A proline in a surface loop anchors the geography of this site on the small subunit of a bacterial aromatic oxygenase. Beside it lie a short strand and helices bearing both charged and nonpolar side chains. The binder was a helical miniprotein of 92 residues.

Target sequence: MPNIPLTIELKSEVEQLLNSYVQCIDDDDLEHWPDFFTEDCLYQIIPRENHEIGLPTAVIWCDSRGMLADRVTALRHANVYQVQWYRHIISNPMISTEDGETFHVQSNYAVFKTCNDGESSVYNVGRYVDEIVRDEGVLKFKKRSAIYDTHRITTLMVIPI

Starting binder: SAQREFNEEVEALFEERLGELEDLRDELLELLETDAPRPEVMRVLYRIEAFKRNVTVDDPLLKAALRISIEAAANEFVFFMQRKVLEKLREQ

Structure prediction before any mutation:
Amino acid sequence: MPNIPLTIELKSEVEQLLNSYVQCIDDDDLEHWPDFFTEDCLYQIIPRENHEIGLPTAVIWCDSRGMLADRVTALRHANVYQVQWYRHIISNPMISTEDGETFHVQSNYAVFKTCNDGESSVYNVGRYVDEIVRDEGVLKFKKRSAIYDTHRITTLMVIPI
Amino acid sequence: SAQREFNEEVEALFEERLGELEDLRDELLELLETDAPRPEVMRVLYRIEAFKRNVTVDDPLLKAALRISIEAAANEFVFFMQRKVLEKLREQ
């Protein structure tokens, strides 16, 4: 089916969602992170090679807003003594739609972390592959997949990407 | 402390699930060693993913913490074996 042309207003609205999402995480405002998703959503962090050949194995897999909220609650109660700052850098998105209702969005990302020693390093790099819909007038993620390039994963207390 | 007691409870609940994870691990390893067909390998990978999500504790905080602990353990194993899994599935 052919893609429907997008208005400048819609493009701006999508960009605002994407920027607000990463800012929420980087500001450690995780209690509001689930609000970016529809109630019946899918959030995934998947290695690139697994995604390319259709493997189901994911680092993180959450299939509802409730699961996202539960994950935040558990992260807040974990007794892990680490002080880390995170910073997302994201590309301008590529946006398309075939029906004007579901927006398929891709963007590149790089996440840096800064530890107690003041060293900033690459934490994670990859691509977001999203399905965005309006939920009561507000754009939200129906699906967000972070498909990351690195094969090295920190498994201890993974924050959202 | 309350935090220490919480962590110990999560660990105890995790230990109860560890046998199931070990069985899934052993099954995946056997399938890889015997050149099992792609659908059989995929089935075990899906069961491991379902295992990560199947947490029946009623307390929401314990449930979420246990889910994260199980997820980390299962991911460590699958990613340790990831090269072998990818090589097998690409060949098929």
């Amino acid at each position: 089916m052919p893609n429907i042309p997008l208005t400048i207003e819609l493009k701006s609205e999508v960009e605002q969602l994407l920027n607000s999402y990463v800012q929420c995480i980087d500001d450690d405002d995780l209690e509001h992170w689930p609000d970016f998703f529809t109630e019946d959503c899918l959030y995934q962090i998947i290695p690139r090679e697994n995604h390319e050949i259709g493997l189901p194995t994911a680092v993180i897999w959450c299939d509802s807003r409730g699961m996202l909220a539960d994950r935040v609650t558990a992260l807040r109660h974990a007794n892990v003594y680490q002080v880390q700052w995170y910073r997302h850098i994201i590309s301008n998105p590529m946006i398309s739609t075939e029906d004007g209702e579901t927006f398929h969005v891709q963007s590149n990302y790089a996440v840096f972390k800064t530890c107690n020693d003041g060293e900033s390093s690459v934490y994670n790099v990859g691509r977001y592959v999203d399905e965005i819909v309006r939920d009561e007038g507000v754009l939200k993620f129906k699906k967000r997949s972070a498909i990351y390039d690195t094969h090295r994963i920190t498994t201890l207390m993974v924050i959202p990407i | 402390s309350a935090q220490r007691e919480f962590n110990e409870e999560v660990e105890a609940l995790f230990e109860e699930r560890l046998g199931e994870l070990e069985d899934l691990r052993d099954e995946l390893l056997e399938l890889l060693e015997t050149d099992a067909p792609r659908p059989e390998v995929m089935r075990v990978l899906y069961r491991i993913e379902a295992f990560k999500r199947n947490v029946t504790v009623d307390d929401p905080l314990l449930k979420a913490a246990l889910r994260i602990s199980i997820e980390a353990a299962a991911n460590e194993f699958v990613f340790f074996m990831q090269r072998k899994v990818l090589e097998k599935l690409r060949e098929q």

Binder helix 2 lay against that proline, target Pro56, while helix 3 stretched from target His77 past Val59 to Glu49. All structures and outcomes here were computed, with none measured. Each step altered the baseline, the best design up to that point.

The first step made V85I and K88L. Binder Val85 had rested against target Leu55, while Lys88 had no lasting partner. The pair was predicted to boost affinity and became the baseline. Ile85 still met Leu55, and Leu88 stayed clear of the target. A larger nonpolar group may have covered Leu55 better, though either change could have been responsible.

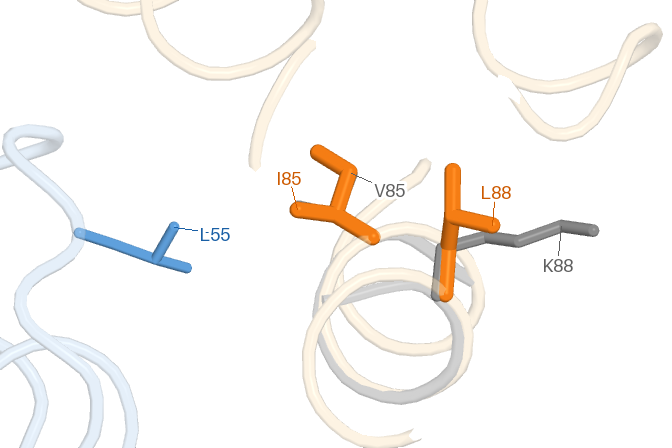
V85I and K88L near target Leu55, with old side chains gray, new ones orange and target residues blue. Only one of the repeated predictions is pictured each time, with dashes for its possible hydrogen bonds; the text goes by what most predictions agree on, which may be fewer bonds.

Next came K52R and R67T. Binder Lys52 had hydrogen-bonded to the backbone of target Ala58, and Arg67 had touched target Met67 and formed a salt bridge with Asp70. Following these changes, the binder was expected to bind less tightly, so they were dropped. Arg52 added a backbone bond to target Val59, but Thr67 held no steady contact, probably being too short to replace arginine.

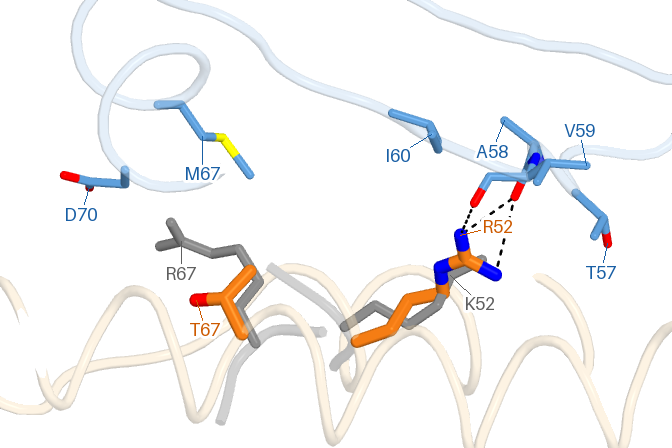
K52R and R67T with target Ala58, Val59, Met67 and Asp70.

A65S and I68L altered binder Ala65, which had grazed target Ala74, and Ile68, which had leaned on it. For modelled binding, the pair was beneficial, and it was kept. Ser65 remained marginal, while Leu68 reached target Arg71 as well as Ala74. Leucine's branching may have fitted better along the nonpolar stem of that arginine.

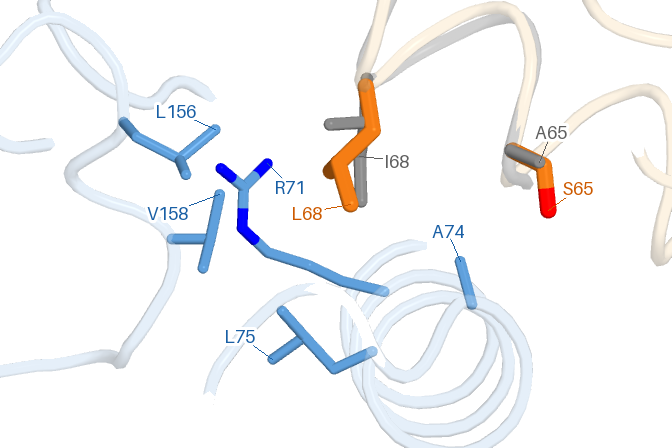
I68L and A65S near target Arg71 and Ala74.

The next step combined Y46M, K52R and E71D. Binder Tyr46 had lain against target Pro56, Lys52 had bonded to Ala58, and Glu71 had formed a salt bridge with target Arg71. The trio severely compromised predicted affinity and was discarded. All those contacts survived and Arg52 again reached Val59, but binder Leu68 lost Arg71 and Phe79 lost target Thr57. The shorter aspartate may have pulled the helix out of position to maintain its bridge.

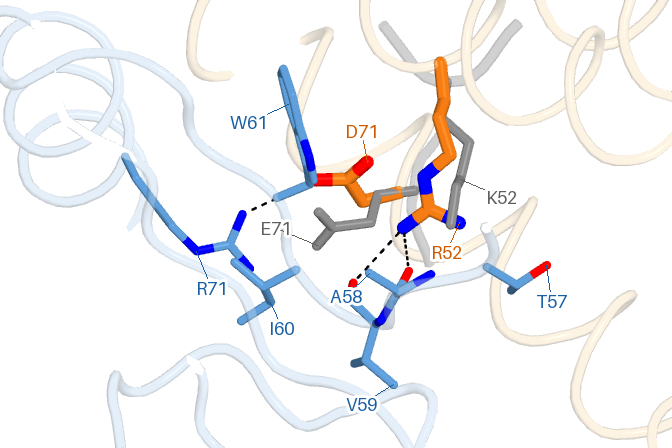
K52R and E71D with target Ala58, Val59 and Arg71.

E49F, E76H and F79I followed. Binder Glu49 had touched target Pro56 and Thr57, Glu76 had no regular partner, and Phe79 had nestled among target Pro47, Thr57, Val59 and Ile153. With these changes, the binder was expected to bind far less tightly, and the baseline stood. The complex could not be modelled reliably, leaving the new contacts unknown. Removing a broad ring from a largely nonpolar pocket was one plausible cause.

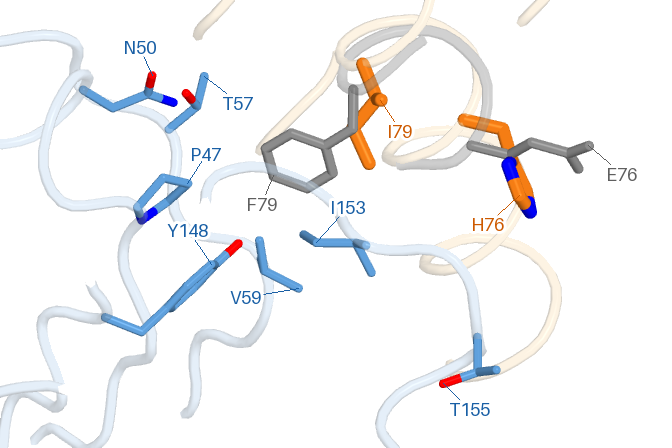
F79I and E76H near target Pro47, Val59, Ile153 and Thr155.

R53L, L61K and L68F replaced binder residues that had touched target Trp61, Thr73 with His77, and Arg71 with Ala74, respectively. For predicted binding, the set was detrimental and was not adopted. Leu53 added target Met67, and Lys61 hydrogen-bonded to His77 but gave up Thr73. Phe68 left its former partners for target Leu156 and Val158, suggesting that the ring was too bulky for leucine's place. Binder Phe6 also lost His77.

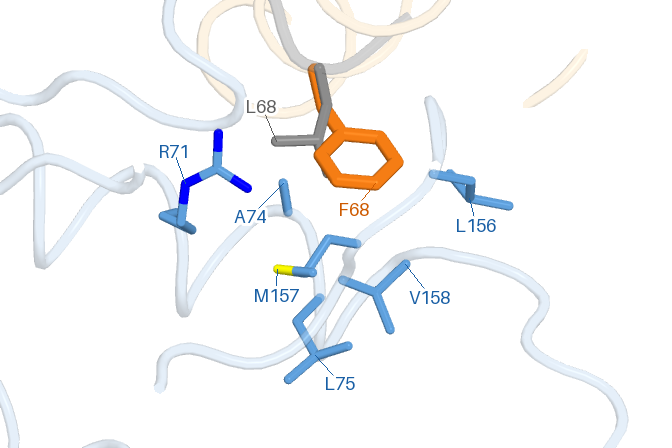
L68F among target Arg71, Ala74, Leu156 and Val158.

Then came A64P and Q82N. Binder Ala64 had sat against target Asp70 and Ala74, and Gln82 had hydrogen-bonded to target Asn50. The pair sharply reduced computed affinity and was set aside. Asn82 kept the bond, but Pro64 retained only Ala74, and despite gains elsewhere, binder Phe6 and Leu61 both lost target His77. Proline lacks a backbone amide hydrogen and may have distorted this end of helix 3.

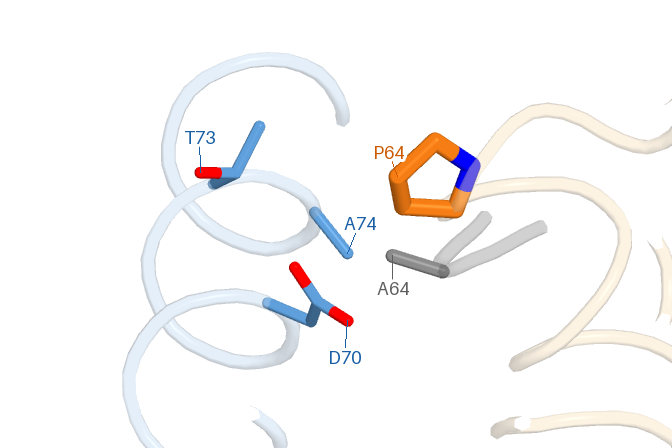
A64P beside target Asp70, Thr73 and Ala74.

M42Q, R67E and E71D were tried together. Binder Met42 had covered target Leu55 and Pro56, Arg67 had met target Met67, and Glu71 had paired with target Arg71. Following these changes, binding was predicted to be much weaker, so none was retained. No trustworthy arrangement of the complex emerged. Possible causes included a polar amide on a nonpolar patch, a new negative charge near target Asp70, and the shortened acid.

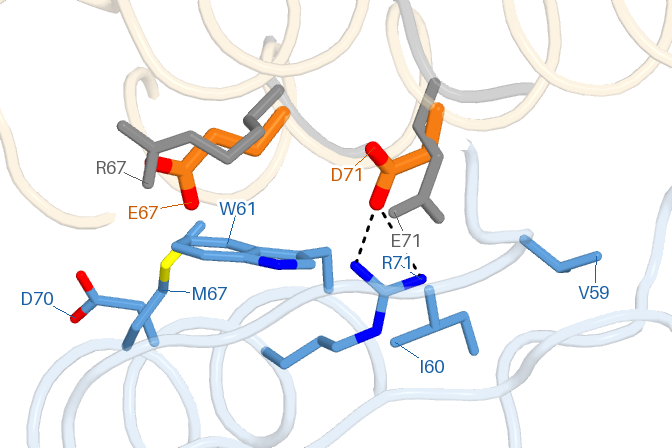
E71D and R67E near target Met67, Asp70 and Arg71.

D35N and L89M changed binder Asp35, a loop residue without a steady partner, and Leu89, which had touched target Leu55. For binding, the pair was computed to be beneficial, and it entered the baseline. Asn35 stayed off the target and Met89 kept Leu55, while binder Met42 lost it. The contacts did not explain the gain.

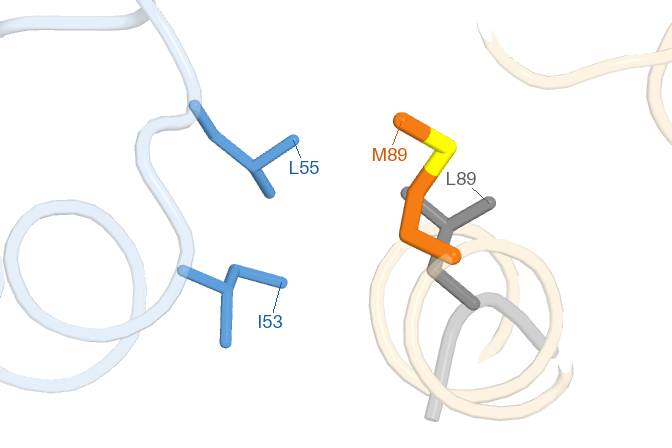
L89M beside target Ile53 and Leu55.

The following step paired P39E with Q82N. Binder Pro39 had made no persistent contact, and Gln82 had bonded to target Asn50. These changes spared predicted affinity without clearly improving it, so the baseline stayed. Glu39 found no partner and Asn82 preserved the bond. Binder Leu86 gained Asn50, perhaps offsetting lost contacts between binder Val78 and target Thr57, and between binder Gln3 and target His77.

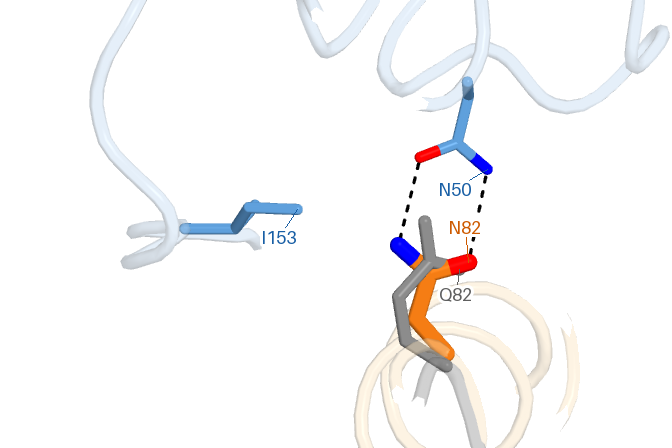
Q82N with target Asn50 and Ile153.

E9A and A64P involved binder Glu9, which had no stable contact, and Ala64, then touching target Asp70. With both in place, the binder was expected to bind far less tightly, and they were rejected. Ala9 remained uninvolved. Pro64 shifted to target Ala74 and His77, while binder Leu61 lost Thr73 and His77, and Gln3 lost its bond to His77. A similar disruption with a different companion change pointed toward the proline.

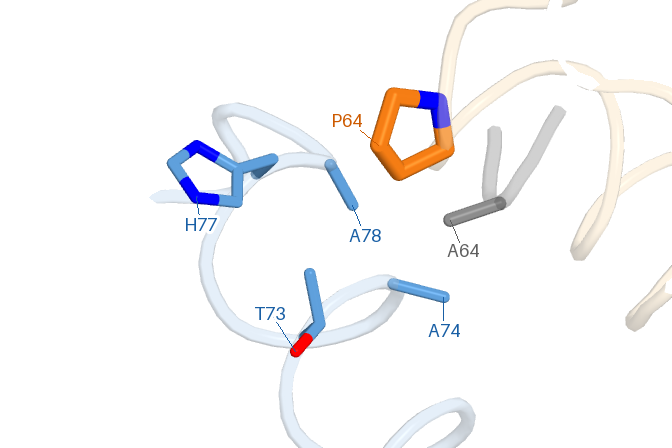
A64P near target Thr73, Ala74 and His77, with the old binder laid onto the new pose.

E20D, Y46R and Q82N came next. Binder Glu20 had no consistent partner, Tyr46 had rested on target Pro56, and Gln82 had bonded to Asn50. For predicted binding, the trio was beneficial and became the baseline. Asp20 stayed off the target, Arg46 kept Pro56, and Asn82 kept Asn50. Again binder Leu86 gained Asn50 and Val78 lost Thr57. Since Q82N had appeared in a neutral pair, the other changes may have contributed, perhaps through arginine's long stem lying against the proline.

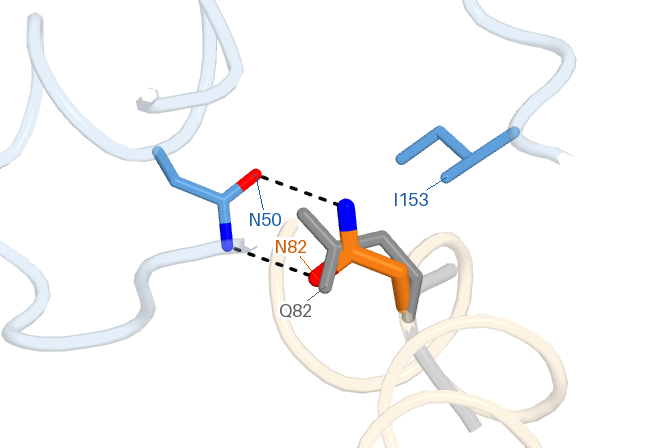
Q82N next to target Asn50 and Ile153.

Another step made L68R, N75D and R90H. Binder Leu68 had touched target Arg71 and Ala74, Asn75 had bonded to the Val59 backbone, and Arg90 had formed a salt bridge with target Glu49 while touching Ile53. The set greatly compromised modelled affinity and was abandoned. All the new side chains merely brushed the target. Arg68 may have been repelled by Arg71, aspartate lacked asparagine's hydrogen-bond donor, and histidine was probably too short and weakly charged for Glu49.

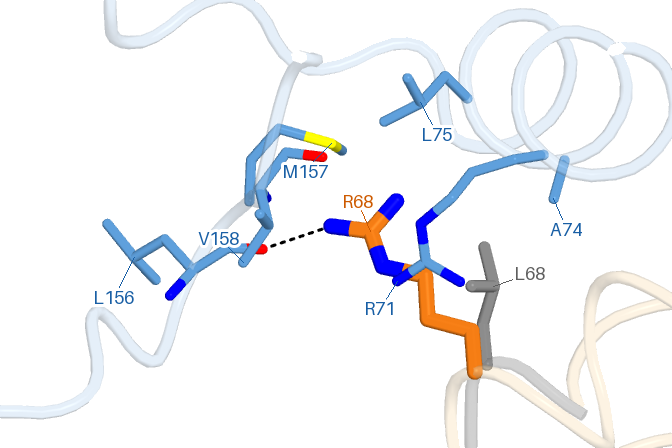
L68R near target Arg71, Ala74, Leu75 and Leu156.

N82Q and L88K restored two starting residues. Binder Asn82 had bonded to target Asn50, while Leu88 had no steady contact. Following these reversions, the binder was predicted to bind less tightly, so the baseline held. Gln82 kept the bond and added target His151, and Lys88 found no partner. Although other contacts formed, binder Leu86 lost Asn50 and Arg90 lost Ile53. The shorter amide may have seated the helix better, or Leu88 may have helped indirectly.

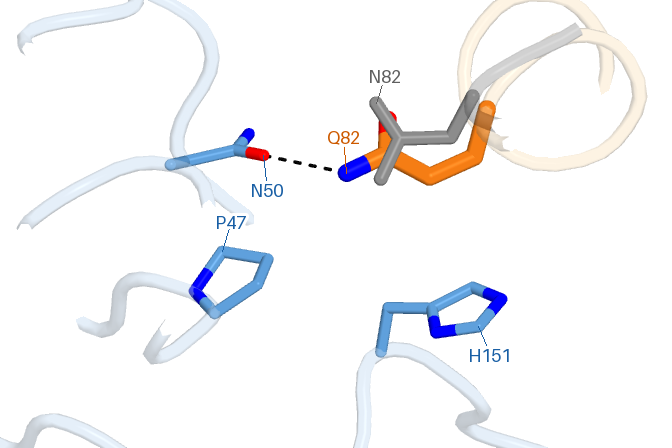
N82Q with target Pro47, Asn50 and His151.

L45Q and K52N altered binder Leu45, which had pressed against target Pro56, and Lys52, which had bonded to the Ala58 backbone. For computed binding, the pair was strongly detrimental and was not kept. The binder's placement became too uncertain to read contacts. Glutamine probably suited the nonpolar proline poorly, and asparagine may have fallen short of the backbone.

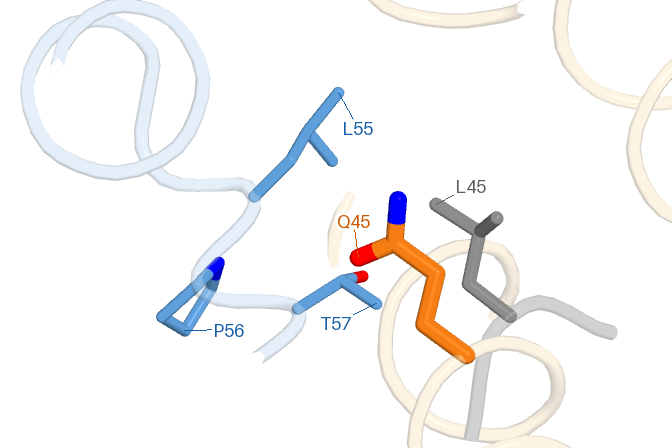
L45Q beside target Leu55, Pro56 and Thr57.

The best design carried E20D, D35N, Y46R, A65S, I68L, Q82N, V85I, K88L and L89M. Its interface was modelled with confidence, and its predicted binding was far better than at the start.

Best binder: SAQREFNEEVEALFEERLGDLEDLRDELLELLETNAPRPEVMRVLRRIEAFKRNVTVDDPLLKASLRLSIEAAANEFVFFMNRKILELMREQ

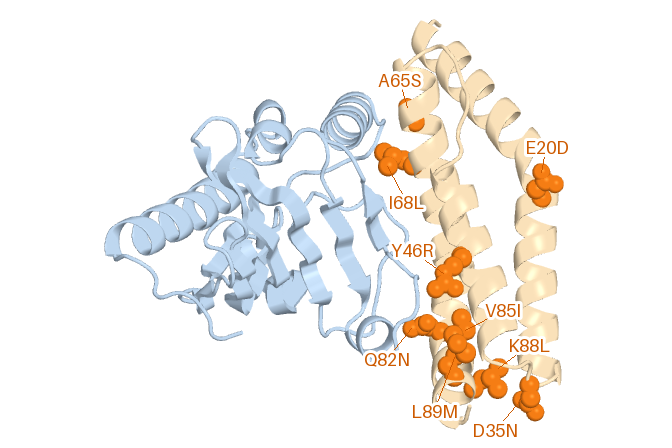
The final complex, with the target pale blue, the binder pale orange and side chains differing from the start as orange spheres.

Because changes always came in groups, preferences at single positions remained inferences. The predictions favored nonpolar cover for target Leu55 and Pro56 from binder Met42, Leu45 and Met89, with arginine acceptable at 46. They favored Phe79 in the pocket around target Pro47, Val59 and Ile153, Leu68 against Arg71 and Ala74, and Leu61 against Thr73 and His77. Among polar contacts, they favored binder Lys52 and Asn75 bonding to the backbone of target Ala58 and Val59, and a short amide at 82 for Asn50. Long charged side chains completed the interface, with binder Glu71 meeting target Arg71, binder Arg83 and Arg90 meeting target Glu49, and binder Arg67 lying against target Met67. The predictions disfavored designs with proline at 64, a ring or positive charge at 68, glutamine at 42 or 45, or shorter side chains at 67, 71, 79 and 90.